Stepwise edits to a minibinder against a TetR family regulator

The target is a TetR family transcriptional regulator from Flavobacteriia, possibly a single domain of it.

Target sequence: MTRKKQILQTAALLFKERGYSAVTMRDLAAAMDMKAASLYNHISGKQEILATLILEVAHEFTTGMDAVELDDKSAFAKAEQLILLHIKIALEYTNALAVLNTDWMHLEGAAYQEYILLRKTYELDFKKILQSGISTGEFKNISVETMLFNLLSTLRSIYLWIPKKSATEVADLKKELPQILLTGISS

Starting minibinder sequence: DDESERSDLNMARRIIDDIRRAIREFSDDDDDDDDDEDRERRRRLKARRMRRNGPRLAIAFSVWIESGNEELGALLRKVMDLYFELKRQ

In silico complex, binder last:
Amino acid sequence: MTRKKQILQTAALLFKERGYSAVTMRDLAAAMDMKAASLYNHISGKQEILATLILEVAHEFTTGMDAVELDDKSAFAKAEQLILLHIKIALEYTNALAVLNTDWMHLEGAAYQEYILLRKTYELDFKKILQSGISTGEFKNISVETMLFNLLSTLRSIYLWIPKKSATEVADLKKELPQILLTGISS
Amino acid sequence: DDESERSDLNMARRIIDDIRRAIREFSDDDDDDDDDEDRERRRRLKARRMRRNGPRLAIAFSVWIESGNEELGALLRKVMDLYFELKRQ
């Protein structure tokens, strides 16, 4: 593992525990047992760390959505795949996903613009899948905005409780959460 | 300020590098051994990435306009040429 990746992992934990604004480059240097000057050999500052952590996760969602959109499956099956994608990312990117959910508004400049673009694109793509399901009769003919809000409100909250779950509980979640979320909108 | 400009330049370079890699992947995927279903999936993926990458290039372009950075300008010219050549295919 590269030194830069070690810095990013430690920073993700500190940002998750204390919040982005409360963590200084000196705090990070201390946690890494490095001088602050040595950190600047690898990264340009706190904003670069935040952007890297958040955009890596945002791109994982983007890549996962690309795969779901390309799959030749029903809208219901695609919605299931997206629910499973959220669980997968919460498990694989636990600290960085927490930072994304709590600190995205601290992004600045081009990184902020990139994140907003990726987030809006993901939401539009999810909405298209739901609209397709309404058109085919797989989903109830109700507001697609309400469907999306309901689904994403739940899915964006799972980072709060996934770290507290055993492997067995996670396996049960993968089976049960799609059923719970999709029954209410199914025709 | 200087930190904000450096951060934007780094982000713009990252965007350009991501797009260049994606273009190379599409160029390298012309394999006669692929079946028709795999070709169609790659075509759809190409179209989705092209739609997404246009606005991303605009973000990098805005950073170049604000900074005047010559290295970024050269990188942008190269990727813009590749992007529009790929879009014509």

All structures and changes in binding described here are a computer model's predictions for each variant, not measurements.

The first step, R52E, is computed to be unfavorable relative to the starting design. In helix 2 of the binder, R52 rests against target T62 and forms a salt bridge with target D66. With glutamate there, the model cannot place the binder reliably, probably because an attractive charge pair becomes a repulsive one.

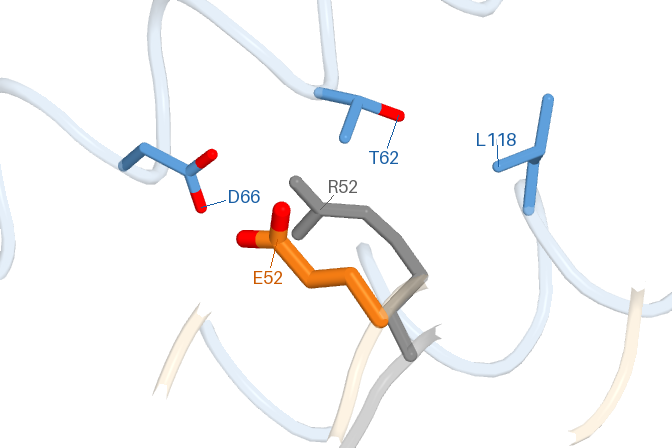
R52E overlaid on the earlier pose near target T62, D66 and L118, with the old side chain gray, the new one orange and target residues blue. Here and below, any dashes link polar atoms that lie close in one sampled model; the discussion ignores those that don't recur across predictions.

D17S, in binder helix 1, comes out behind the starting design in the prediction. D17 makes no consistent contact with the target, yet the serine variant has no dependable docked position. The contacts do not explain this result.

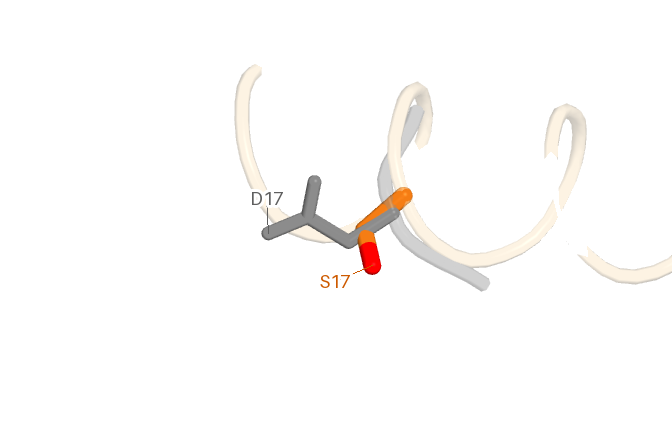
D17S, with no target residue close enough to be drawn.

The pair R6E+L45M is computed to be unfavorable, so the starting design remains the current lead. Binder R6, in helix 1, only grazes target S44, while L45, in helix 2, lies against target D66 and L70. The variant's placement is uncertain, and the effects of the charge reversal and the more flexible methionine cannot be separated.

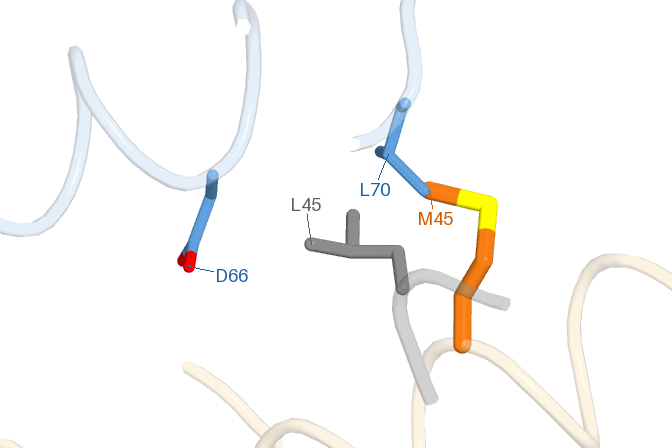
L45M overlaid on the earlier pose beside target D66 and L70.

L45V+R56D also falls behind in the prediction. Valine shortens the side chain that meets target D66 and L70, and aspartate replaces a helix 2 arginine that forms a salt bridge with target E114. No clear binding arrangement emerges. Repulsion from E114 is a plausible cause, though either edit could contribute.

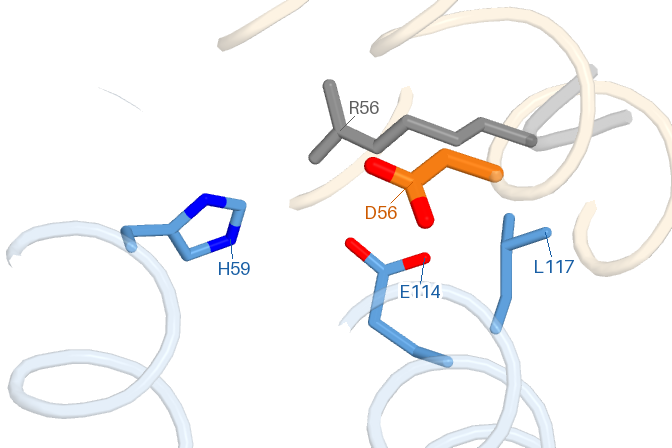
R56D overlaid on the earlier pose near target H59, E114 and L117.

M11V is computed to be favorable and becomes the current lead. In helix 1, methionine touches target L55, A110, A111 and E114, whereas valine keeps only the alanines. Binder D8 now fits against target A110, and binder R44 loses its packing with target L70. A compact hydrophobic side chain may let the helix settle more snugly on the small alanines, even though it reaches less of the target.

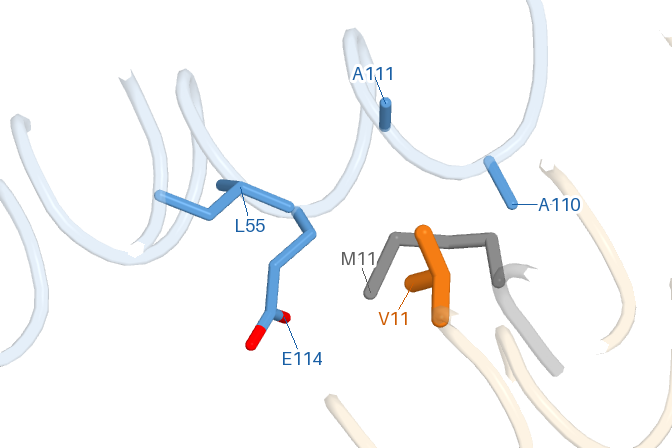
M11V with target L55, A110, A111 and E114.

R52N comes out far behind the current lead in the prediction. Here the arginine lies against target T62 and T121 and still pairs with D66, but the asparagine variant cannot be docked with confidence. Since a neutral residue loses ground as an acidic one does, this position probably needs arginine's positive charge, its reach, or both.

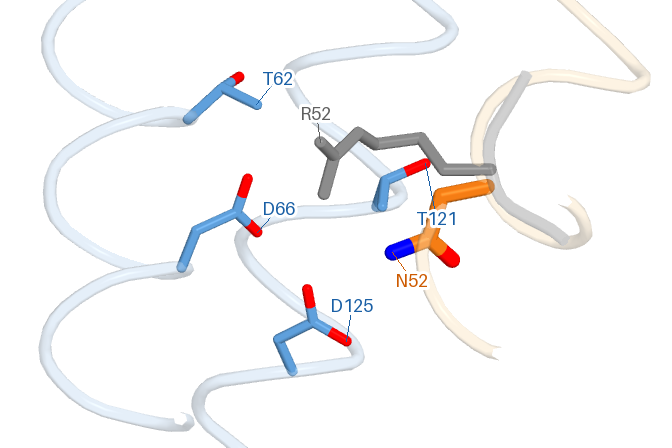
R52N overlaid on the earlier pose among target T62, D66, T121 and D125.

D18L is computed to be strongly unfavorable. Binder D18, in helix 1, makes only glancing contact with target H59, and with leucine the complex is poorly defined. The polar edge of the site may not suit a hydrophobic side chain, but so light a contact hardly accounts for the size of the effect.

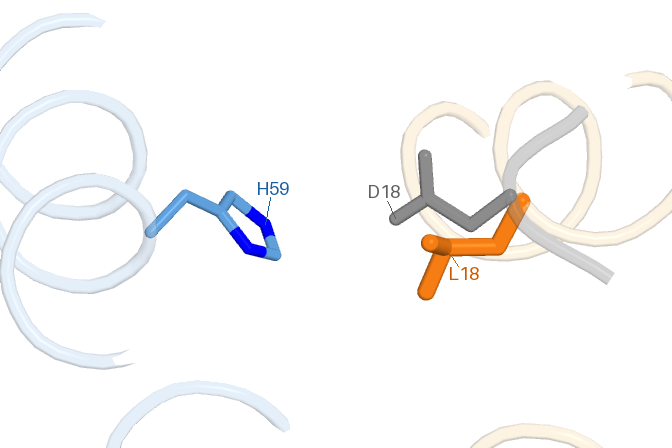
D18L overlaid on the earlier pose beside target H59.

With L45I+R48D, the design drops far behind in the prediction. Binder R48, in helix 2, forms salt bridges with target D66 and D125 and leans on E69, next to the contact of binder L45 with target D66 and L70. The variant has no reliable placement. An aspartate facing this acidic cluster is the likelier cause, although the change to isoleucine is not tested alone.

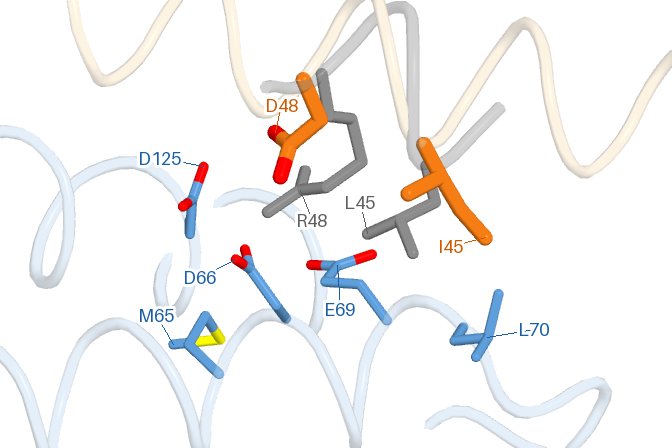
L45I+R48D overlaid on the earlier pose near target M65, D66, E69, L70 and D125.

R14Y+I15H, both in helix 1, is computed to be unfavorable by a wide margin. In the current lead, R14 has no persistent target partner, while I15 sits against target E114. With the two rings in place, the model finds no convincing docking. Added bulk or the loss of isoleucine's packing could be responsible, and neither edit can be singled out.

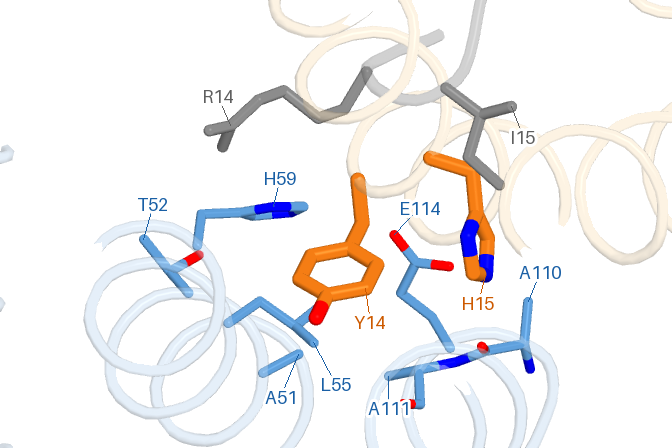
R14Y+I15H overlaid on the earlier pose near target A51, T52, L55, H59, A110, A111 and E114.

R41K comes out ahead in the prediction and is carried forward with M11V as the current lead. The arginine in binder helix 2 rests on target L70, which the lysine only brushes. The edit keeps the positive charge with a slimmer side chain, but no new contact appears to explain the gain.

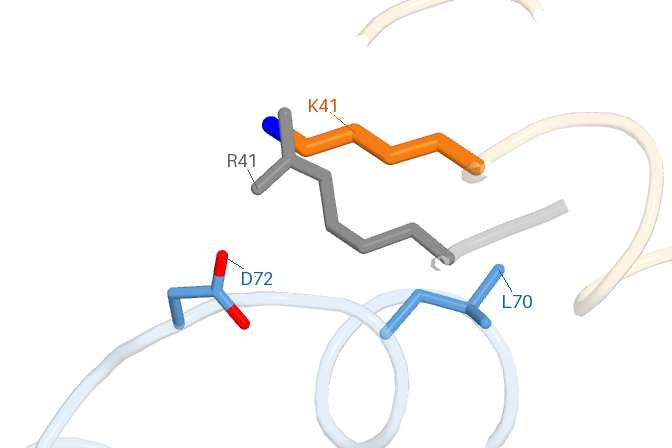
R41K beside target L70 and D72.

For S7W, the computed effect is strongly unfavorable. The small serine in binder helix 1 sits just within reach of target Q47, E48 and A51, and the tryptophan variant has no well-defined position on the target. The large indole ring probably needs more room than this spot offers.

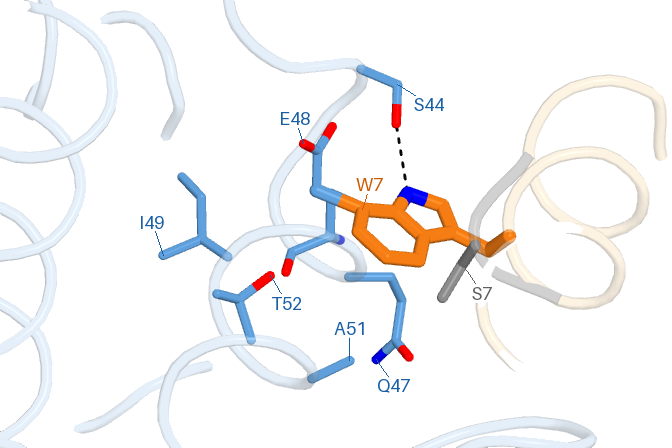
S7W with target S44, Q47, E48, I49, A51 and T52.

L45K comes out behind in the prediction. Lysine keeps leucine's contact with target L70 but loses the one with D66, while binder R48 gains a salt bridge with target E69. The added charge forms no salt bridge of its own despite the nearby acids, which suggests that leucine's branched, nonpolar shape is more useful here.

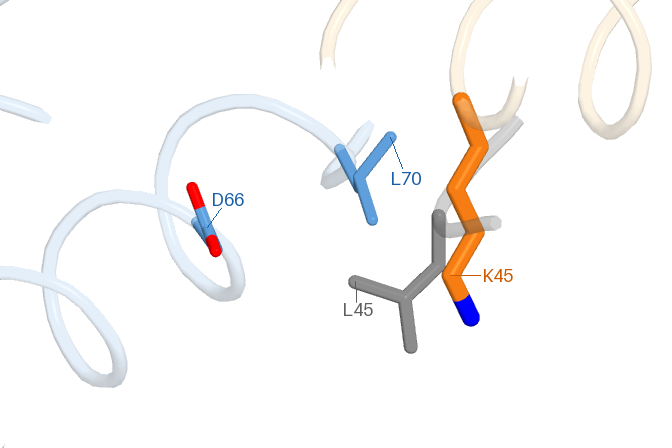
L45K beside target D66 and L70.

R56L is computed to be very unfavorable. Binder R56 lies along target E114 and L117 and forms a salt bridge with E114. Leucine could in principle pack there but cannot pair with the acid, and the model no longer settles on a placement. This single edit suggests that losing the arginine could also have been enough to set back L45V+R56D.

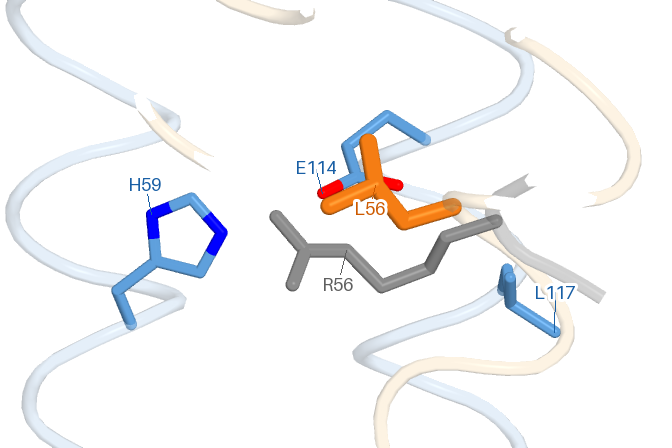
R56L overlaid on the earlier pose near target H59, E114 and L117.

The prediction puts R51L far behind the current lead. R51, in binder helix 2, has no lasting contact with the target, yet the leucine variant cannot be positioned with any certainty. The contacts offer no explanation, though an effect on the binder's own structure or overall charge is possible.

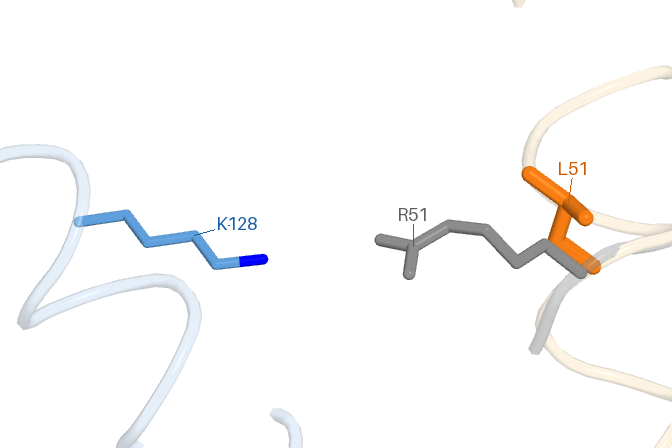
R51L near target K128.

I59H, in helix 2, is likewise computed to be strongly unfavorable. The binder's isoleucine nestles against target A110, Q113 and E114, and with histidine the docking becomes unreliable. A flat, polar ring is probably a poor substitute for a branched hydrocarbon on this surface.

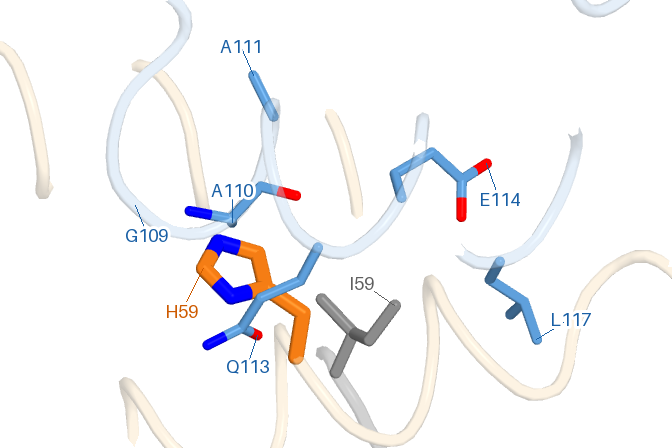
I59H overlaid on the earlier pose near target G109, A110, A111, Q113, E114 and L117.

S7V+K78E comes out far ahead in the prediction and becomes the current lead. Valine at binder position 7 packs against target Q47 and E48, which serine only skims, and binder E3 gains hydrogen bonds to the backbone of target G45 and E48. Position 78, in helix 3, has no regular target contact as either lysine or glutamate. Valine may fill a space too small for tryptophan and steady the start of helix 1, but the edits are made together and neither can take sole credit.

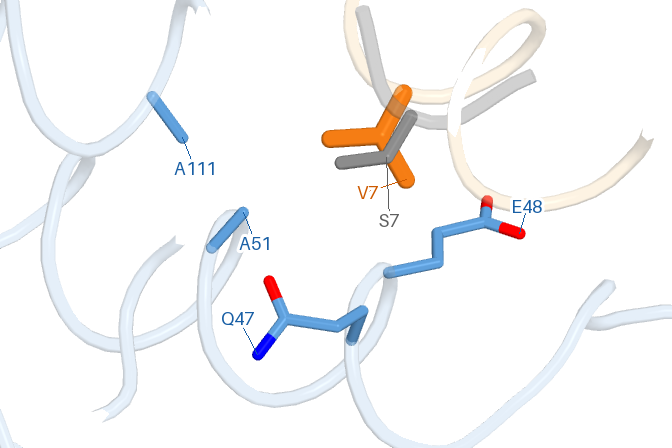
S7V with target Q47, E48, A51 and A111.

The best design overall is S7V+M11V+R41K+K78E, which comes out far ahead of the starting design in the prediction and has a confidently modelled interface.

Final sequence: DDESERVDLNVARRIIDDIRRAIREFSDDDDDDDDDEDREKRRRLKARRMRRNGPRLAIAFSVWIESGNEELGALLREVMDLYFELKRQ

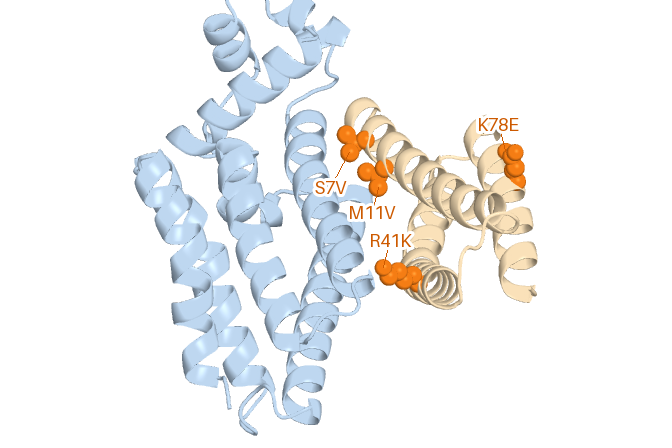
The whole final complex, with the target pale blue, the binder pale orange and side chains that differ from the start as orange spheres.

Against this target, the predictions favor long, positively charged side chains along binder helix 2, facing an acidic surface. R48 pairs with target D66, E69 and D125, R52 with D66, and R56 with E114. Single edits support the need for arginine at 52 and 56, while the evidence at 48 comes from a paired edit. Around these charges, the favored residues are aliphatic: binder L45 on target L70, and binder I59 on target A110, Q113 and E114.

On helix 1, the predictions favor compact hydrophobic residues, with V11 on target A110 and A111 and, less certainly, V7 on target Q47 and E48. Acidic residues anchor this helix to the target backbone in the model, binder D8 at A110 and binder E3 from G45 to E48, although neither is tested by an edit.

The changes to avoid, as predicted, are acidic or shorter neutral replacements for the salt-bridging arginines, a bulky ring at binder position 7, lysine at 45 and histidine at 59. Binder D17, D18 and R51 are also best retained: the replacements tried are computed to be unfavorable despite little or no target contact, and even though R51 lies near the like charge of target K128 in the final model.